# Reshaping a minibinder against type III pantothenate kinase

On the surface of type III pantothenate kinase from Gammaproteobacteria, a helix and the extended loop after it present hydrophobic side chains bordered by charged ones. A 64-residue minibinder was modelled over this patch, mainly through its second and third helices. All structures here were predicted, and every effect on binding was computed from them rather than measured.

Target sequence: MKLYVDIGNSAIKWATEDDLQVDILHQAESSNLPAAIEHAWLKLKKPEAVYIASVRQQDIDAKLLSWIERHWQIIPLFAETRQLEHGVTNGYKKPGQLGVDRWLALIAARALSKLPQIVVDCGSATTIDAMDGEGRHIGGIILPGLRVFAHCLRQNTDIPHYETGEIGDCFATDTASGILTGAIVAQCATVEKLYQTLQAREMGDVICVVTGGDAELLARHLEVSHRVVHDLVLNGLRLQSGQSERTV

Starting binder: SVRRYRERAESAGFSPYVRRQVLQFLNIYKALKKDGKTAQEVYELYRRQNPPEEVLRAIERVLS

In silico complex, binder last:
């Protein structure tokens, strides 16, 4: 079996081929590797191959690589952002500067539908990318993720660290709820603005796909039609790994 | 040394894709060198994973 791994700034996510067939995704915090994954990975059957997408390509966790080699005698293969792949054209002026997680999400989203798409990844950052009906990545934006947004504001208030607000009406009546509601409303409004902009530009139907650790929270408050696809990046990695061909 | 291999990779005139893949291999080797692995041992393990042939040839040039 093959193992697919997505290493983000705050989370490590993984799935086997079998897990992806049934839309199962596993995750842990990436700050304490390999301890954070060790209990789960010791239970895995030895994989035939390990494919890694990492936003920290120049800052690979040596302890994780050593763990994989010691237990499985495998050197992982690393995903890369490309200029053209699986019907998606990279819209960045310097294609290699687009994060590999964003690129893989676009590939997976394109495999789901040929309609124009807004692709939202609610991770440690929130990324929003637009792709037209021809598979051209138009570009995208990066926002602080929901938790980063809230953390930055709490540094300037007397709110205890463990206290969290509640989301109700968009007009919160206490500071903790105001911070959380503000973060969610800002991100939802941004997604909805970009959705409407793409819809007008393409003059037709648009699909909004939402992924990432906070996808369900954002999705509950989105006022545009959307799909939550938790394993989007890992499915993009599976699609890229099915090619051993040269790329541009 | 790993540093010398990196310098060779940066100056070899590889395509952007090949250069990034070679540098990624060298990052892996740097990590496993601390466990006592040689560059050749890491290369053989990497080769078994069937990476693209042009990347393998580029690594061979850098390690030679």
């Amino acid at each position: 079996m093959k193992l697919y791994v997505d290493i983000g700034n705050s989370a490590i996510k993984w799935a086997t081929e079998d897990d992806l067939q049934v839309d199962i995704l596993h995750q842990a915090e990436s700050s304490n590797l390999p301890a954070a994954i060790e209990h789960a990975w010791l239970k895995l059957k030895k994989p035939e191959a390990v494919y890694i997408a990492s936003v920290r390509q120049q800052d690979i966790d040596a302890k994780l690589l050593s763990w994989i080699e010691r237990h499985w005698q495998i050197i992982p293969l690393f995903a890369e952002t490309r200029q053209l792949e699986h019907g998606v054209t990279n819209g960045y002026k310097k294609p290699g500067q687009l994060g590999v997680d964003r690129w893989l999400a676009l590939i997976a989203a394109r495999a789901l539908s040929k309609l124009p798409q807004i692709v939202v990844d609610c991770g440690s950052a929130t990324t929003i990318d637009a792709m037209d009906g021809e598979g051209r990545h138009i570009g995208g934006i990066i926002l602080p993720g929901l938790r980063v947004f809230a953390h930055c504001l709490r540094q300037n208030t007397d709110i205890p660290h463990y206290e969290t607000g509640e989301i109700g009406d968009c007009f919160a009546t206490d500071t903790a709820s105001g911070i959380l509601t503000g973060a969610i409303v800002a991100q939802c409004a941004t997604v909805e603005k970009l959705y409407q902009t793409l819809q007008a530009r393409e003059m037709g139907d648009v699909i909004c796909v939402v992924t990432g650790g906070d996808a369900e929270l954002l999705a509950r408050h989105l006022e545009v039609s959307h799909r939550v696809v938790h394993d989007l990046v890992l499915n993009g990695l599976r699609l890229q790994s099915g090619q051993s061909e040269r790329t541009v | 040394s790993v540093r010398r291999y990196r310098e060779r990779a940066e100056s070899a005139g590889f395509s952007p894709y090949v250069r990034r893949q070679v540098l990624q291999f060298l990052n892996i080797y740097k990590a496993l060198k601390k466990d006592g692995k040689t560059a050749q041992e890491v290369y053989e393990l990497y080769r078994r994973q069937n990476p693209p042939e042009e990347v393998l040839r580029a690594i061979e040039r850098v390690l030679s």

Each mutant was made from the template, meaning the best design so far. Substitutions always refer to the binder.

## Q49S

Q49, in helix 3, rested against target L77. Built from the starting design, the Q49S mutant was predicted to be the stronger binder and became the template. Serine kept that contact and added a hydrogen bond to the backbone of target I75, probably because its short side chain held the hydroxyl at a suitable distance.

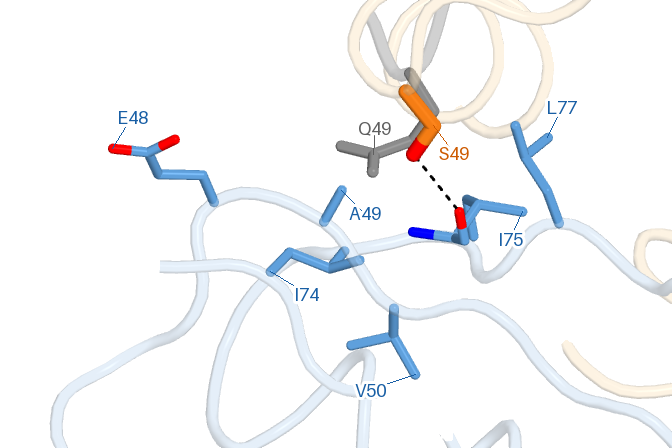
Q49S beside target I75 and L77, with the old side chain gray, the new one orange and target residues blue. Throughout, dashed lines are the polar contacts of just the one model drawn; some don't hold up in repeat predictions, and the text doesn't count them.

## L32K+S49W

L32 lay against target E69, while S49 engaged target I75 and L77. Once both substitutions were in the sequence, predicted affinity was far lower, and the template stayed. The mutant could not be placed reliably on the target. Lost hydrogen bonding or tryptophan's bulk may have contributed, but neither substitution was tested alone.

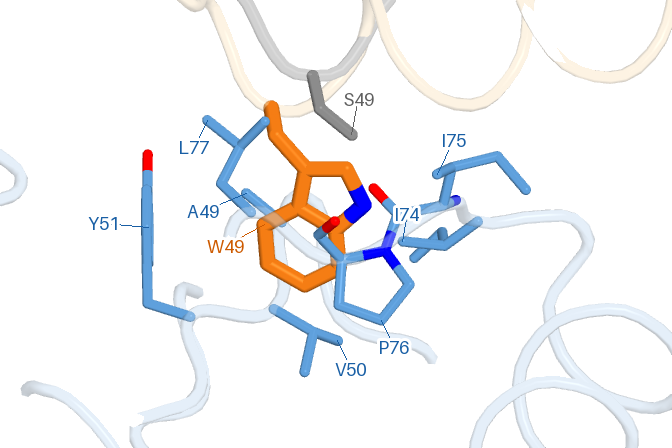
S49W near target I75 and L77, with the mutant laid onto the template's pose.

## L45K

L45, in helix 3, touched target E69, Q73 and I75. Judged against the template, L45K conferred essentially no change in modelled binding and was not kept. Lysine formed a salt bridge with E69 and retained the other two contacts. The cost of shedding water from exposed charges may have offset their attraction.

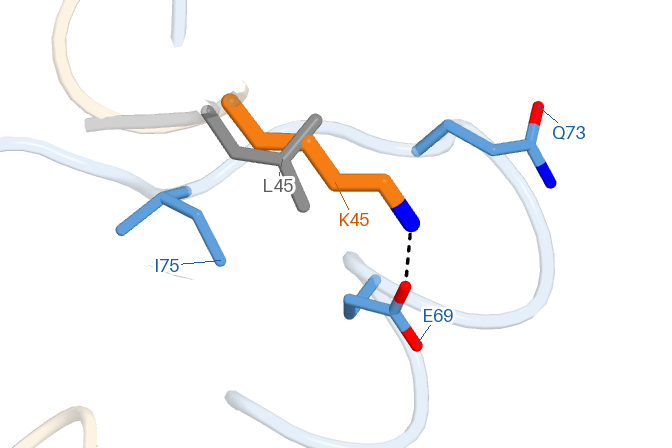
L45K with target E69, Q73 and I75.

## A31M

A31, in helix 2, sat against target A62. In the A31M mutant, the predicted association was weaker than in the template, so alanine stayed. Methionine reached target L65 as well as A62, but its long side chain may have fitted poorly between the two helices.

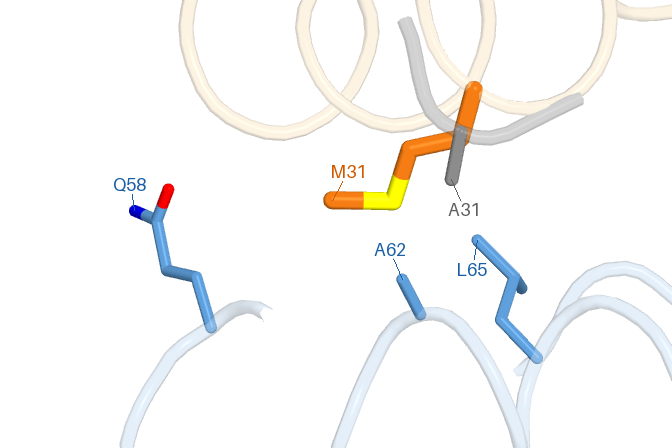
A31M facing target A62 and L65.

## D35N

D35, in helix 2, hydrogen-bonded to target S66, close to the like charge of target E69. The D35N mutant was predicted to bind neither more nor less strongly and was set aside. Asparagine preserved the hydrogen bond without the charge, suggesting that the repulsion had cost little.

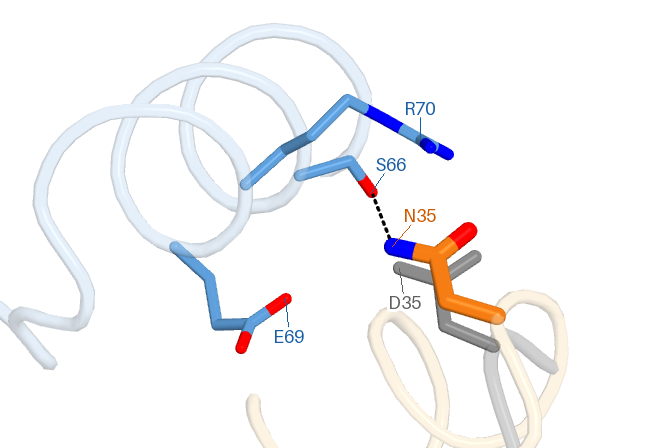
D35N near target S66 and E69.

## S49P+E60R

S49 bonded to the backbone of target I75, whereas binder E60, in helix 4, had no lasting target contact. With both substitutions present, computed affinity fell sharply, and the pair was dropped. Proline still touched target L77 but lost the hydrogen bond, and R60 found no steady partner. The missing bond was a plausible cause, although this mutant could not separate the two effects.

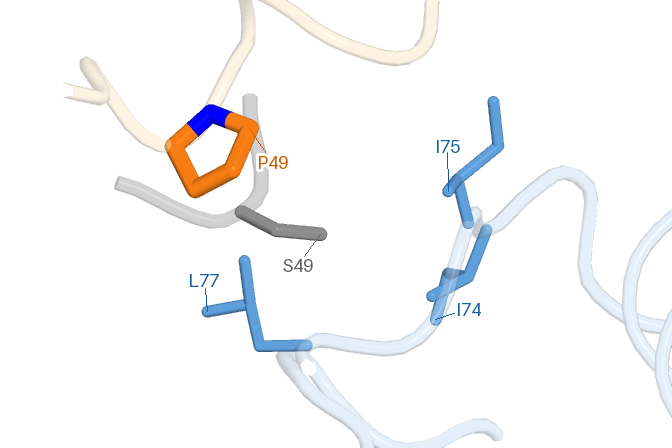
S49P beside target I74, I75 and L77.

## F14L+P52E

F14 and P52 occupied binder loops, and neither consistently touched the target. Compared with the template, the pair conferred improved predicted binding and was carried forward alongside S49. E52 formed a salt bridge with target R82, while L14 stayed out of the interface. Binder Q21 also gained a hydrogen bond to the backbone of target F78 and packing against target E80. The charge pair offered the likeliest explanation, but an indirect contribution from L14 remained possible.

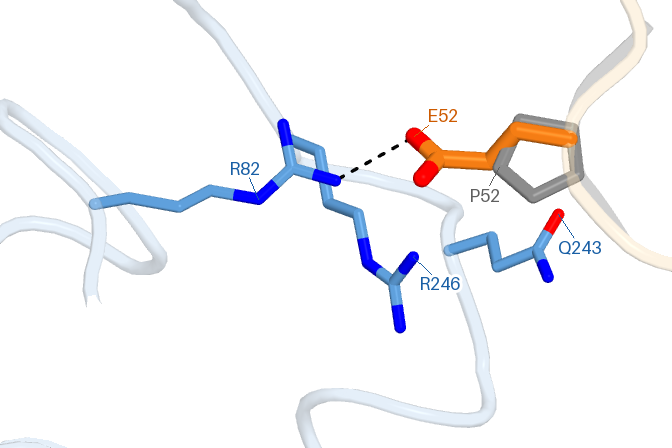
P52E with target R82, Q243 and R246.

## Y46W+E52K

Y46, in helix 3, covered target I75 and L77, and E52 paired with target R82. In this mutant, modelled binding was much weaker than in the template, which was retained. Tryptophan only grazed I75, and lysine lost the salt bridge, merely brushing target R246. Binder Y17 also let go of R82. Both poorer packing and charge reversal could have mattered.

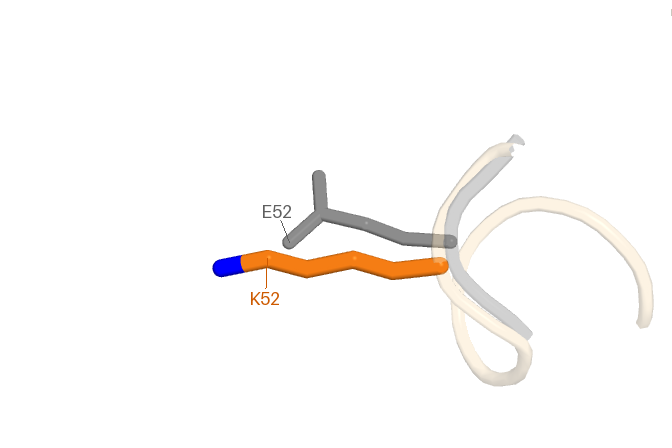
E52K, with the old binder laid onto the new pose and no target residue close enough to draw.

## Y17T+D35Q

Y17, in helix 2, lay against target E80 and R82 and hydrogen-bonded to the latter, while D35 bonded to target S66. The double mutant was the weaker binder in the prediction and was discarded. T17 scarcely reached E80, and Q35 only skimmed S66. Threonine was probably too short to replace the ring, though the lost S66 bond may also have counted.

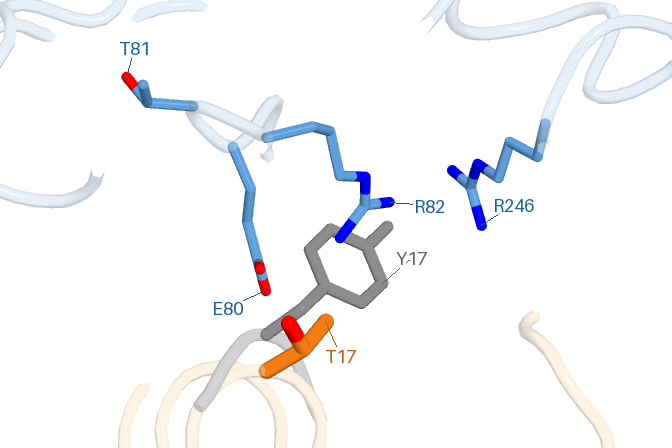
Y17T near target E80, T81 and R82.

## S49P

In the template, S49 still bonded to target I75 and touched target L77. Once proline alone was introduced, expected affinity was far lower, so serine stayed. The L77 contact survived, but the hydrogen bond did not. Proline was therefore damaging without E60R, probably because it lacks a hydroxyl and can distort a helix.

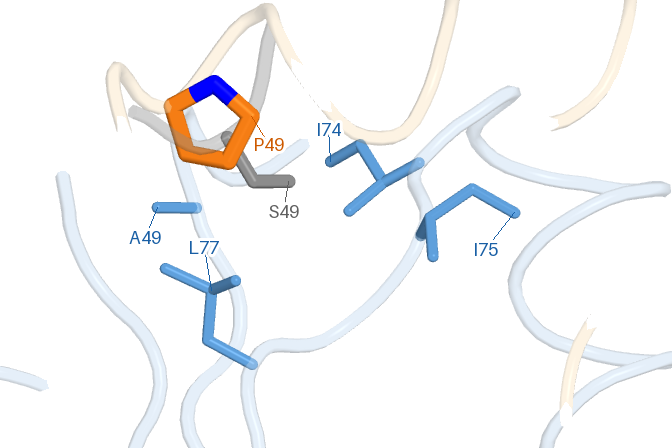
S49P with target A49, I75 and L77.

## S49D

The same serine, hydrogen-bonded to the target backbone at I75, was next replaced by aspartate. Relative to the template, S49D conferred greatly diminished predicted binding and was rejected. No dependable bound arrangement emerged, so contacts could not explain the loss. One possibility is that a charged carboxylate, unable to donate a hydrogen bond, suited these hydrophobic surroundings poorly.

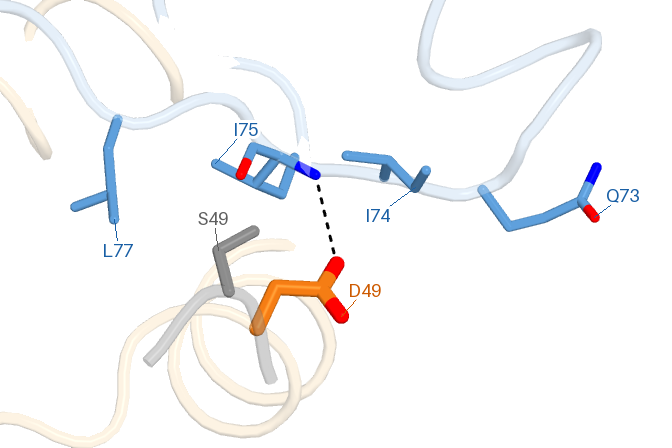
S49D near target I74, I75 and L77.

## Q21N+E52K

Q21, in helix 2, bonded to the backbone of target F78 and touched target E80, while E52 paired with target R82. In this mutant, the computed association was weaker than in the template, and neither substitution was kept. The shorter asparagine bonded to E80 instead of F78, and lysine had no stable partner. Either lost interaction could have explained the decline.

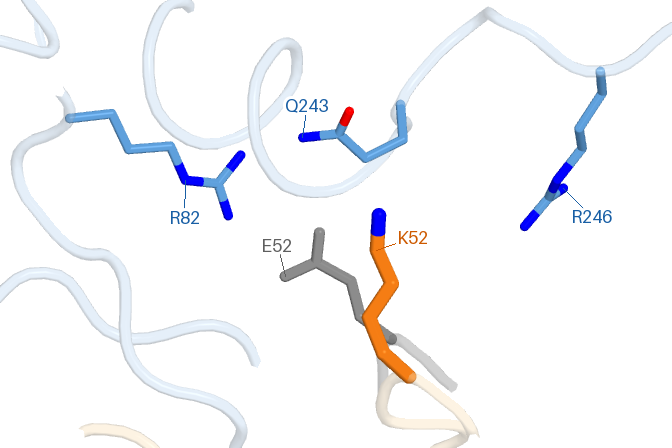
E52K with target R82, Q243 and R246.

## I28L

I28, in helix 2, nestled among target L65, I75 and F78. The I28L mutant was predicted to be a much weaker binder, so isoleucine remained. Leucine touched the same residues, leaving the loss unexplained by contacts alone. The two side chains differ in where they branch, which suggested that this hydrophobic patch was sensitive to shape.

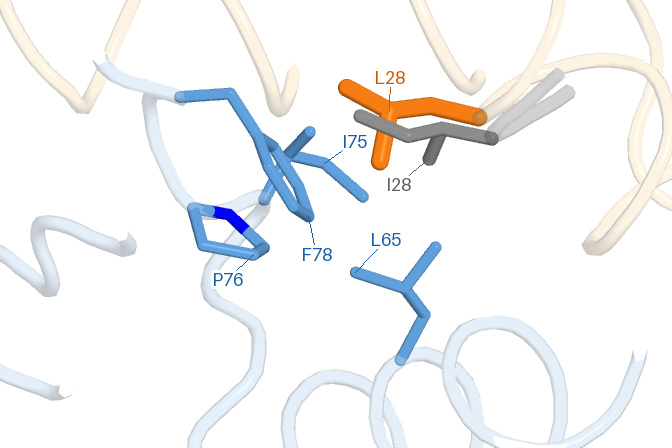
I28L among target L65, I75 and F78.

## L45Y

L45 rested on target E69, Q73 and I75. With tyrosine in its place, modelled affinity was much lower, and the template was unchanged. Tyrosine kept those neighbours, but the distant binder Y17 lost its hold on target R82. Since flexible lysine had been tolerated here, the rigid ring may have shifted the binder's seating.

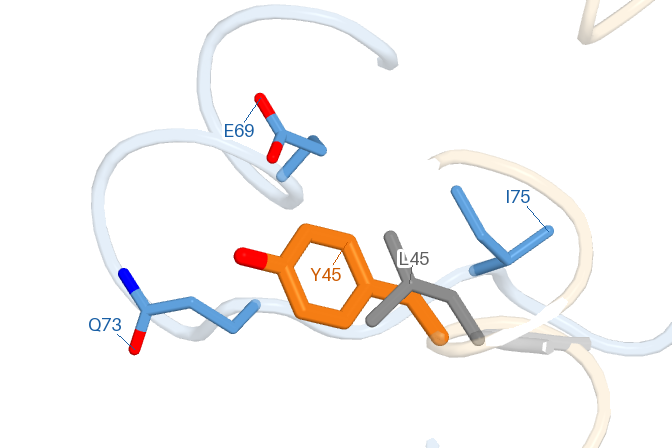
L45Y against target E69, Q73 and I75.

## Q24R+N27S

In helix 2, Q24 leaned on target F78, and N27 just brushed target Q57. Judged against the template, the pair conferred improved computed binding and was adopted. Arginine kept the F78 contact and added a salt bridge with target E80, while serine lightly touched target I60. Arginine's long stem and charged tip seemed well matched to an aromatic ring near an acid.

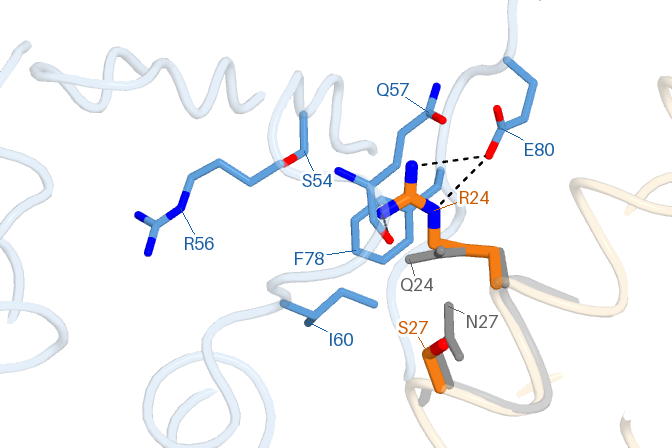
Q24R+N27S with target Q57, I60, F78 and E80.

## R24Q

R24, which engaged target F78 and E80, was returned to glutamine with S27 left in place. In this mutant, predicted binding was weaker than in the template, so arginine stayed. Glutamine still touched F78 but lacked the salt bridge. This reversal isolated a benefit of R24, most likely its charge pairing.

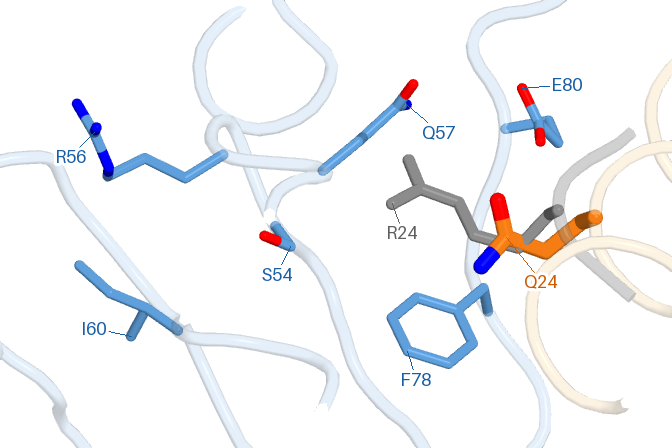
R24Q beside target F78 and E80.

## R20H+S49M

R20, in helix 2, formed a salt bridge with target E80 and bonded to the backbone of target T81, while S49 bonded to that of target I75. The mutant was a far weaker binder in the model and was not retained. Histidine touched target E80 and G96, and methionine spread over target A49, I74, I75 and L77. The added packing apparently could not replace the lost polar interactions, though each substitution's share was unknown.

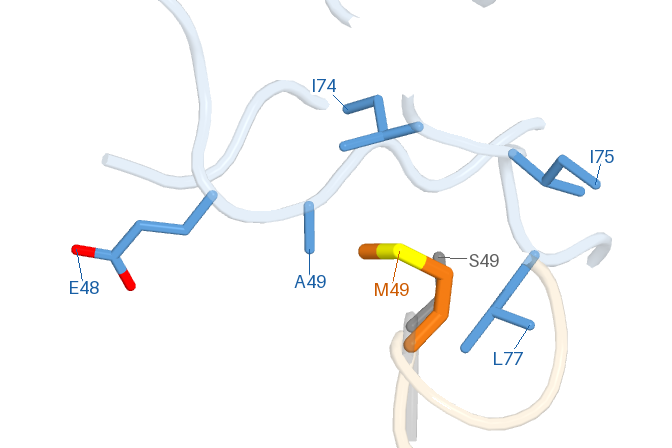
S49M among target A49, I74, I75 and L77.

## Q21W

Q21 hydrogen-bonded to the backbone of target F78 and lay against target E80. Once Q21W was in the sequence, predicted affinity dropped steeply, and glutamine was kept. Tryptophan touched both residues but bonded to E80 instead, and binder Y17 lost contact with target R82. The large ring may have displaced the surrounding polar network.

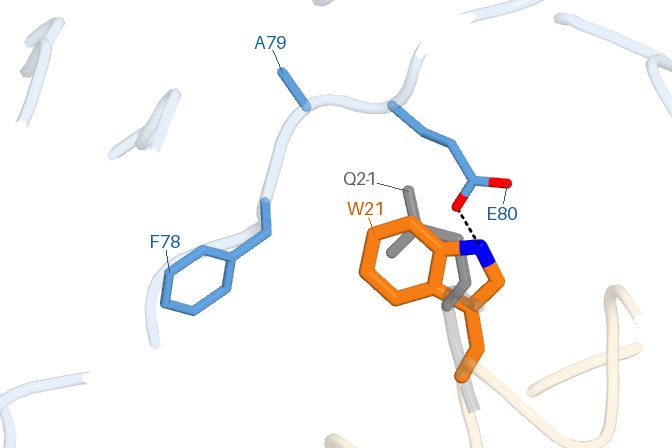
Q21W with target F78, A79 and E80.

## The final design

The best design carried F14L+Q24R+N27S+Q49S+P52E. It was predicted to bind far better than the starting design, with a confidently modelled interface.

Final binder: SVRRYRERAESAGLSPYVRRQVLRFLSIYKALKKDGKTAQEVYELYRRSNPEEEVLRAIERVLS

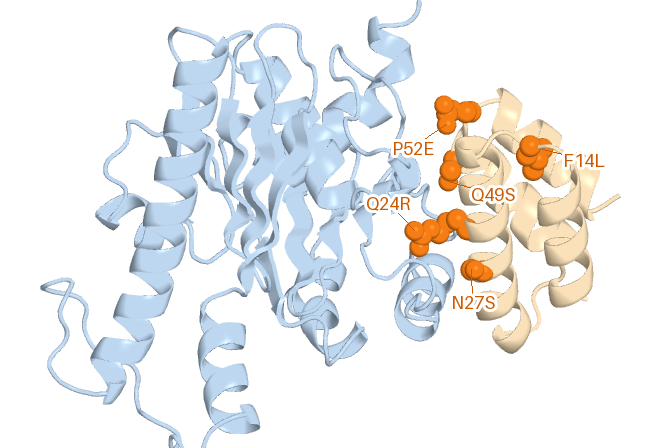
The final complex, with the target pale blue, the binder pale orange and side chains that differ from the start as orange spheres.

## What the predictions favored

At the hydrophobic centre, the predictions favored close shape matching: binder I28 against target L65, I75 and F78, and a small A31 against target A62. Binder L45 and Y46 covered target I75, with Y46 also reaching target L77. Beside them, position 49 did best as serine, small, neutral and able to hydrogen-bond to the target backbone.

Around this centre, they favored complementary charges, with binder R20 and R24 facing target E80 and binder E52 facing target R82. Binder Y17 and Q21 supplied hydrogen bonds to target R82 and the F78 backbone, respectively. Support for Y17, R20, Y46 and E52 came only from contacts and double mutants. At the other edge, binder position 35 accepted aspartate or asparagine against target S66, while binder K37, never varied, paired with target E69.

The predictions disfavored proline or aspartate at binder position 49, leucine at 28, methionine at 31 and large rings at 21 or 45. Pairs that included lysine at 52 or a bulky residue at 49 also fared poorly. Extra packing alone was a poor guide, and the predicted gains accompanied well-placed polar interactions around a preserved hydrophobic centre.